Interviewer: The target is a carboxypeptidase regulatory-like domain-containing protein from an Acidobacteriota bacterium: MVAGQPPATMLFQGMKTLRFFLLAFSLTTSFAQTKPEVTISPAKVQHSGHVDLRGTGFTPKANVYSHLRRPDGTEFPVLSMMTNDRGEFTHDIDTLILSAGTYEVWVVDESAKTSSNVALFEVTLEQQ

The starting design is a 63-residue minibinder: MSRKERLLELARRINREADFVARELPDGAILFLDRRSGKRLKVEASFSDEEAEYLLRNFFGPQ

In silico complex, binder last:
Amino acid sequence: MVAGQPPATMLFQGMKTLRFFLLAFSLTTSFAQTKPEVTISPAKVQHSGHVDLRGTGFTPKANVYSHLRRPDGTEFPVLSMMTNDRGEFTHDIDTLILSAGTYEVWVVDESAKTSSNVALFEVTLEQQ
Amino acid sequence: MSRKERLLELARRINREADFVARELPDGAILFLDRRSGKRLKVEASFSDEEAEYLLRNFFGPQ
Repeated sequence: MVAGQPPATMLFQGMKTLRFFLLAFSLTTSFAQTKPEVTISPAKVQHSGHVDLRGTGFTPKANVYSHLRRPDGTEFPVLSMMTNDRGEFTHDIDTLILSAGTYEVWVVDESAKTSSNVALFEVTLEQQ
Repeated sequence: MSRKERLLELARRINREADFVARELPDGAILFLDRRSGKRLKVEASFSDEEAEYLLRNFFGPQ
């Protein structure tokens, strides 16, 4: 019999180790900063295309407000969107009526009083 | 053709299957109600045709 090994506690070892690892995980930081983020895909699109605006880190089950700034610095009217249970959304932006240039998008979480990063996309004229 | 009629026609071009009602308000705004989702869109009388189209495409367009 091999000496120097711990007792044969394989059943005890497997169950005990897994349970205690899970118990050590607890998080208590209810004040962790929410970082609402948006992304645009694709970042370059032809006229009559589509871009997907995706958001994370927003207040769950809440209205959030999308701002779109034109190349000339003026804004379109604000759009309202609803976040899911995880504080996320997706939204399709149709570029049909958008003139060529670089656009800026950000989304405001009014209940949290925060704004996302600014995401950029470019609308190009098709020359083909 | 009235502004309401133009916007209704545009909404139908954007989404032929949309199930909505539209009402002109006393101040000249047009209120759209999507009956499937219950979502509302108000197109203010002061919005340009471009701005109205932007709102309608984002409200009725593919999701």

Where do they meet?

Designer: The binder's second helix lies against target strands and loops, including a hydrophobic patch of L68, F76, P77 and L79, with R70, H91, D94 and I97 nearby. All structures and outcomes here are computed predictions about the interface, not measurements.

Interviewer: What happens when the binder takes the substitution E51Q?

Designer: E51 forms a salt bridge with target R70 and rests on P77. The modelled interface deteriorates, and the mutant has no reliable placement. Glutamine keeps the shape but loses the charge, which probably matters here.

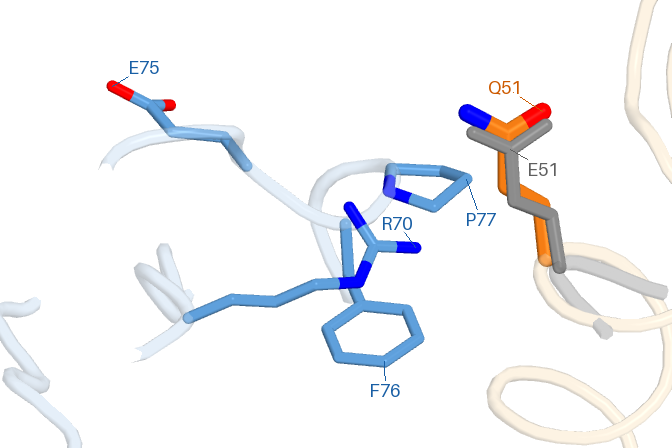
E51Q near target R70, F76 and P77, with the old side chain gray, the new one orange and target residues blue. Each close-up shows one of several predicted models, with close polar atoms joined by dashes; the description keeps to bonds found in a majority of the models.

Interviewer: And E50Q, Y54I and Q63E together?

Designer: E50 pairs with target R70 and touches F76, Y54 covers L68, F76 and L79, and Q63 has no steady partner. The modelled interface deteriorates sharply, leaving the pose uncertain. Losing either the charge or the ring could be responsible.

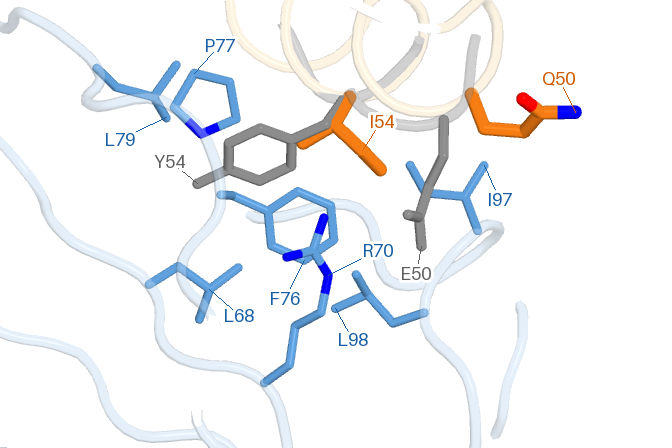
Y54I and E50Q, overlaid on the earlier pose, near target L68, R70 and F76.

Interviewer: What about R57F?

Designer: R57 makes a salt bridge with target D94. With phenylalanine, the modelled interface deteriorates. No dependable pose emerges, perhaps because a nonpolar ring cannot satisfy that carboxylate.

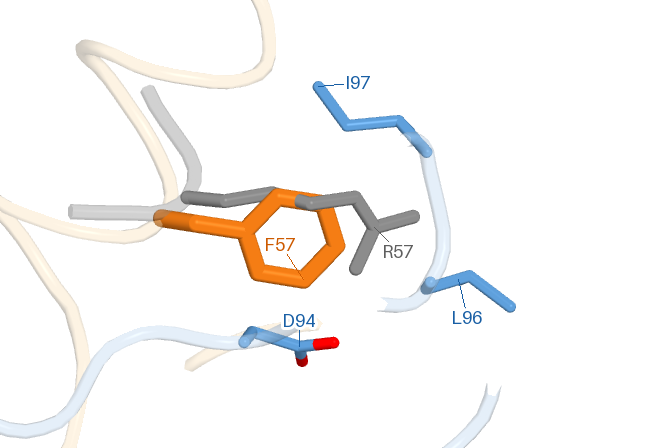
R57F near target D94, L96 and I97.

Interviewer: How does N58Q with F59R fare?

Designer: N58 touches target L79 and hydrogen-bonds to H91, while F59 has no consistent contact. The modelled interface improves greatly, and this becomes the working design. Q58 keeps the L79 contact and H91 bond and adds a hydrogen bond to D94's backbone. R59 bonds to the side chain and backbone of S80, though binder Y54 leaves L79. Longer polar side chains seem to reach new partners, but neither substitution can take sole credit.

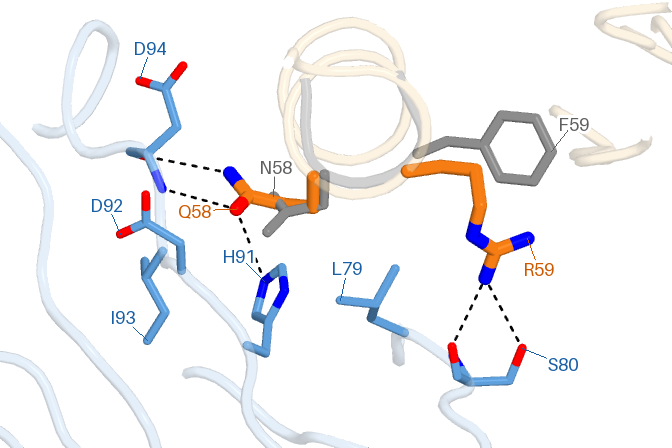
N58Q and F59R near target L79, S80, H91 and D94.

Interviewer: Suppose we try E51M.

Designer: E51 still pairs with target R70 and touches P77. The modelled interface deteriorates badly, with no convincing pose. As with glutamine, the missing charge is a plausible cause.

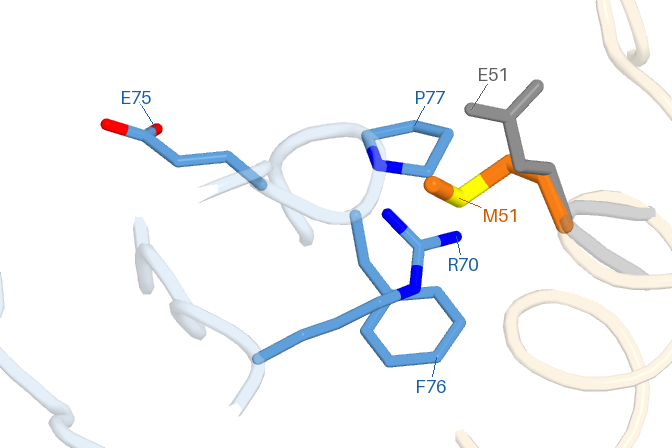
E51M, overlaid on the earlier pose, near target R70 and P77.

Interviewer: What do K4F, E17D and S46E do?

Designer: K4 is in the first helix, E17 and S46 are in loops, and none steadily touches the target. The modelled interface improves, so all three join the working design. The new residues make no steady contact either, although binder L55 now reaches target L79. The effect may be indirect, and the contacts don't reveal its source.

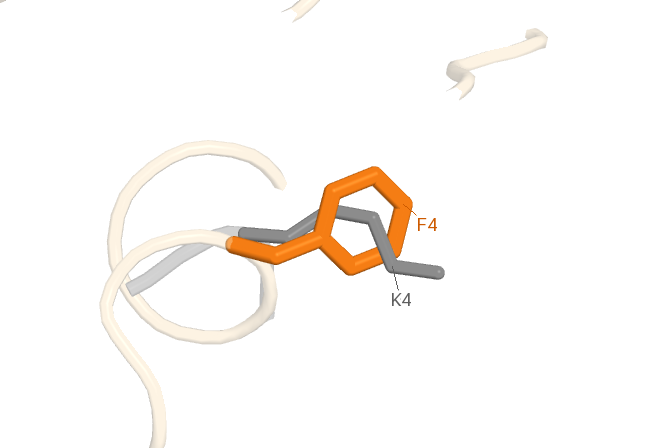
K4F, with no target residue close enough to draw.

Interviewer: And Q58M?

Designer: Q58 lies against target L79 and D94, hydrogen-bonding to H91 and D94's backbone. A steep deterioration of the modelled interface follows. Methionine nestles against L79, H91 and I93 but makes neither bond, suggesting that packing cannot replace the amide.

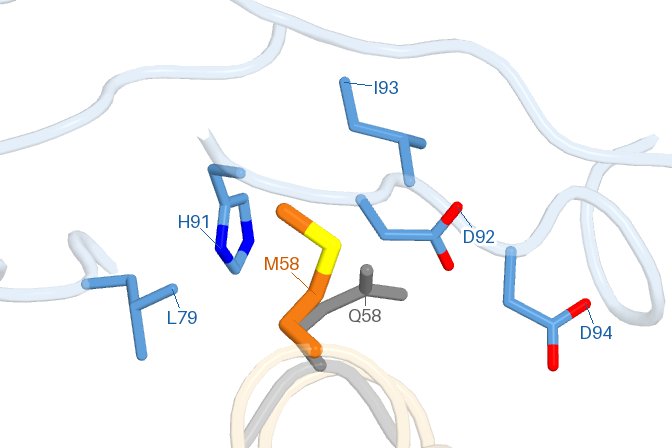
Q58M near target L79, H91, I93 and D94.

Interviewer: What comes of E50I, E51V and E53L?

Designer: E50 engages target R70 and F76, E51 now just rests on P77, and E53 touches I97. The modelled interface deteriorates markedly. V51 and L53 keep those contacts, but I50 only grazes I97. Binder Y54 gains target L98, while L55 and Q58 lose L79, and Q58 loses its H91 bond. Removing the acids may shift the whole helix.

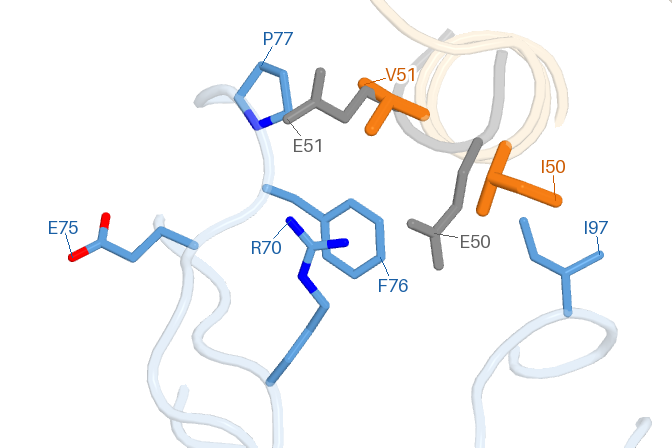
E51V and E50I near target R70, F76, P77 and I97.

Interviewer: How about F47Y?

Designer: F47, in the loop before the second helix, leans on target P77. Here the modelled interface improves, and the working design takes Y47. It leans on P77 too. Aromatic rings suit proline, but the contacts don't explain the hydroxyl's advantage.

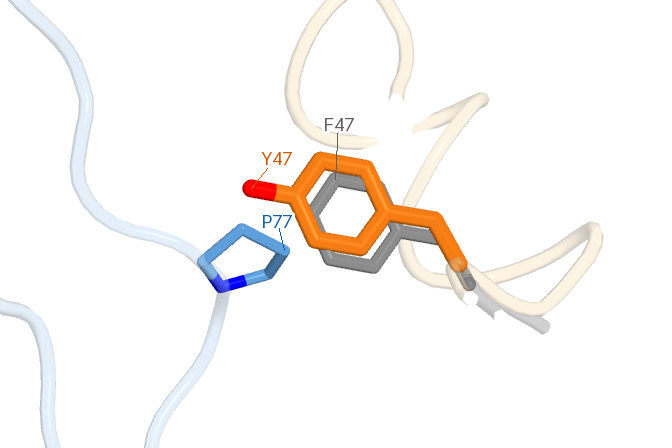
F47Y beside target P77.

Interviewer: What about Y54W, R57K and R59K?

Designer: Y54 covers target L68 and F76, R57 now lies against D94, and R59 bonds to S80. The modelled interface deteriorates severely, and the placement is unresolved. Tryptophan may be too bulky, or lysine may miss arginine's reach and hydrogen bonding.

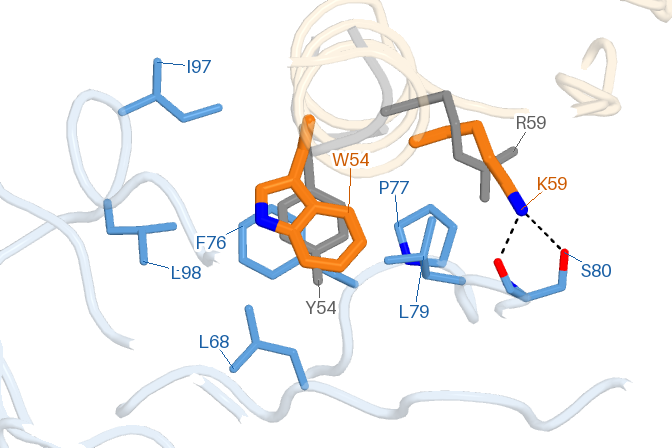
Y54W and R59K near target L68, F76 and S80.

Interviewer: And L55F with R59S?

Designer: L55 sits on target P77 and L79, and R59 holds S80. This pair makes the modelled interface deteriorate heavily, without a trustworthy pose. The ring could crowd the patch, and serine is probably too short for S80.

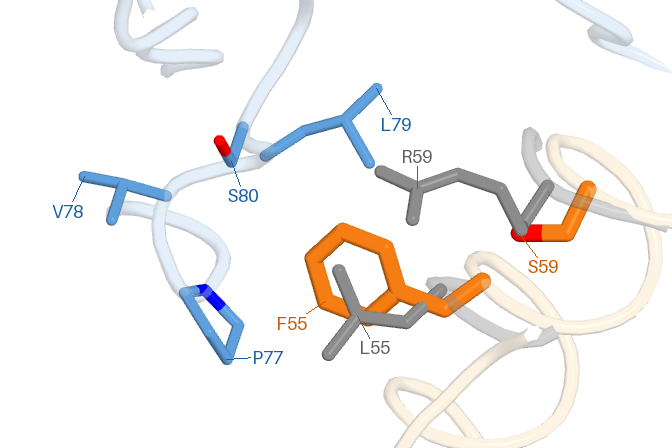
L55F and R59S near target P77, L79 and S80.

Interviewer: What does Y54T do alone?

Designer: It removes the ring from target L68 and F76. The modelled interface deteriorates sharply, and the binder has no clear position. Threonine likely covers too little of the patch, and it is less suited to a helix.

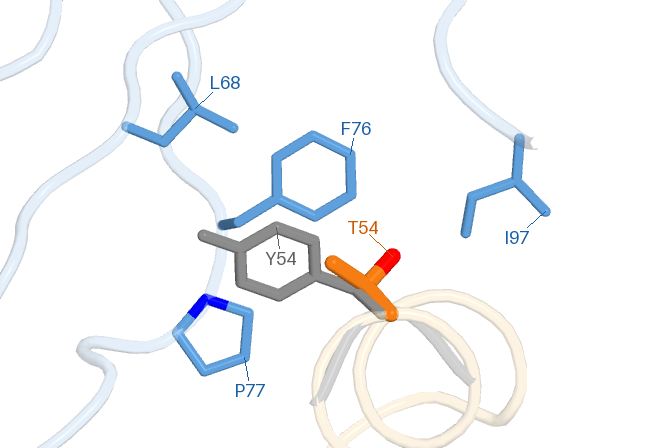
Y54T, overlaid on the earlier pose, near target L68 and F76.

Interviewer: How do E51F, R59H and P62N turn out?

Designer: E51 touches target P77, R59 bonds to S80, and P62 brushes H50. The result is a large deterioration of the modelled interface. With the pose in doubt, I can only suspect the lost acid or the shorter reach toward S80.

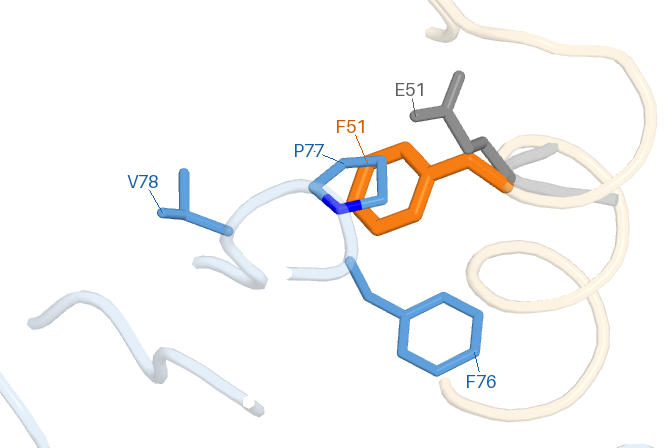
E51F, overlaid on the earlier pose, near target F76, P77 and V78.

Interviewer: Consider Y47L, E50Q and R59S.

Designer: Y47 rests on target P77, E50 engages R70 and F76, and R59 bonds to S80. The modelled interface deteriorates greatly. L47 keeps P77, but Q50 only skims R70 and I97, S59 hardly reaches L79, and binder Q58 stops packing against D94. The lost salt bridge and S80 bonds probably both contribute.

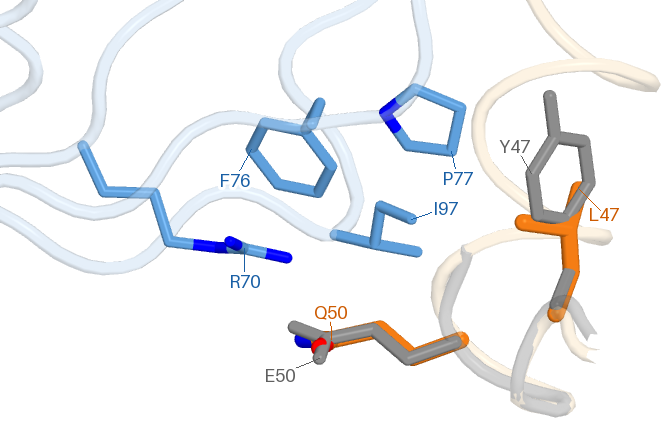
E50Q and Y47L near target R70, F76 and P77.

Interviewer: And Y54N?

Designer: Again, the ring on target L68 and F76 goes. The modelled interface deteriorates steeply, with no settled pose. Like threonine, asparagine seems too small and polar for this surface.

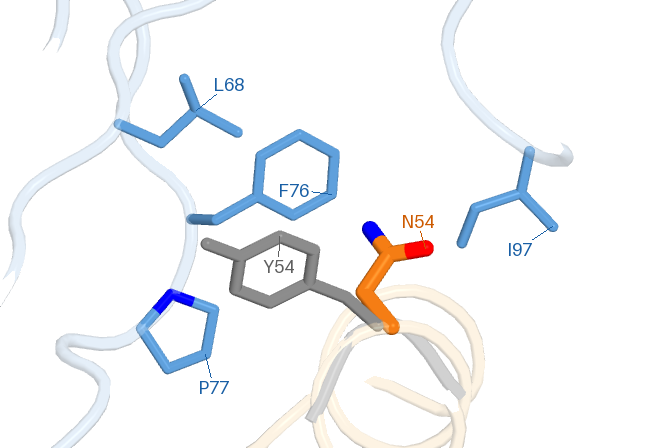
Y54N, overlaid on the earlier pose, near target L68 and F76.

Interviewer: What about L55V, Q58K and Q63H?

Designer: L55 contacts target P77 and L79, Q58 bonds to H91 and D94's backbone, and Q63 grazes D92. With these, the modelled interface deteriorates badly, and the placement is unreliable. Valine may fall short of the patch, and lysine cannot accept hydrogen bonds as glutamine can.

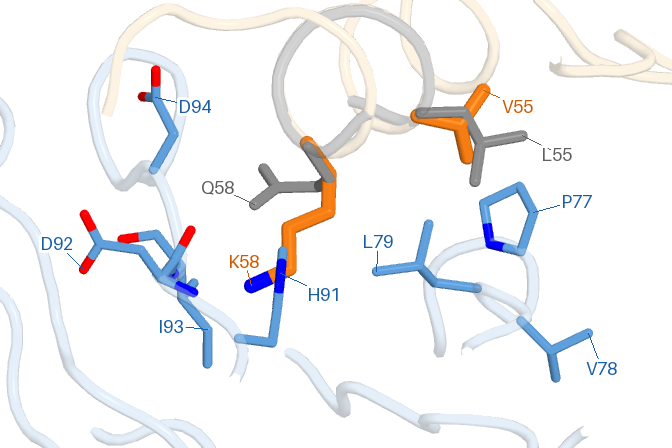
Q58K and L55V, overlaid on the earlier pose, near target P77, L79, H91 and D94.

Interviewer: How does a mutant with E50V, Y54F and R59L do?

Designer: E50 engages target R70 and F76, Y54 covers L68 and F76, and R59 holds S80. The modelled interface deteriorates severely. V50 keeps F76, F54 keeps its predecessor's contacts and adds L98, and binder E51 regains the R70 salt bridge. L59, however, only brushes L79. The lost polar contacts at 50 and 59 look likelier causes than phenylalanine, though nothing isolates them.

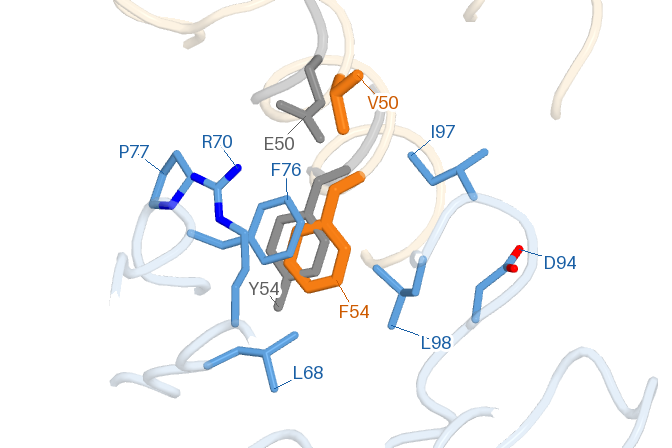
Y54F and E50V near target L68, R70, F76 and L98.

Interviewer: Which design comes out best overall?

Designer: The one carrying K4F, E17D, S46E, F47Y, N58Q and F59R: MSRFERLLELARRINRDADFVARELPDGAILFLDRRSGKRLKVEAEYSDEEAEYLLRQRFGPQ

Its modelled interface is confidently placed and improves greatly on the start.

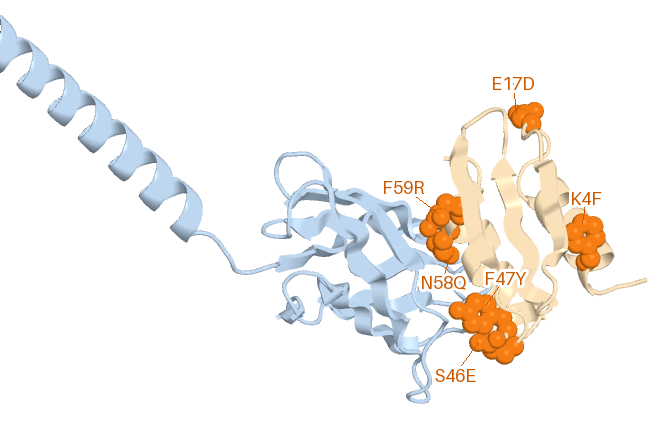
The final complex, with the target pale blue, the binder pale orange and side chains changed from the start as orange spheres.

Interviewer: So what does this target want from a binder?

Designer: The predictions favor a hydrophobic center with polar edges. In the center, binder Y54 covers target L68 and F76, L55 lies on P77 and L79, and Y47 rests on P77. At one edge, they favor glutamates at binder 50 and 51, near target R70. At the other, they favor R57 beside target D94, Q58 bonding to H91 and D94's backbone, and R59 reaching S80.

They argue against small polar residues at 54, neutral replacements at 51, and hydrophobic ones such as F57 or M58. Replacing E50, L55 or R59 also looks unfavorable, although that evidence comes only from combined substitutions.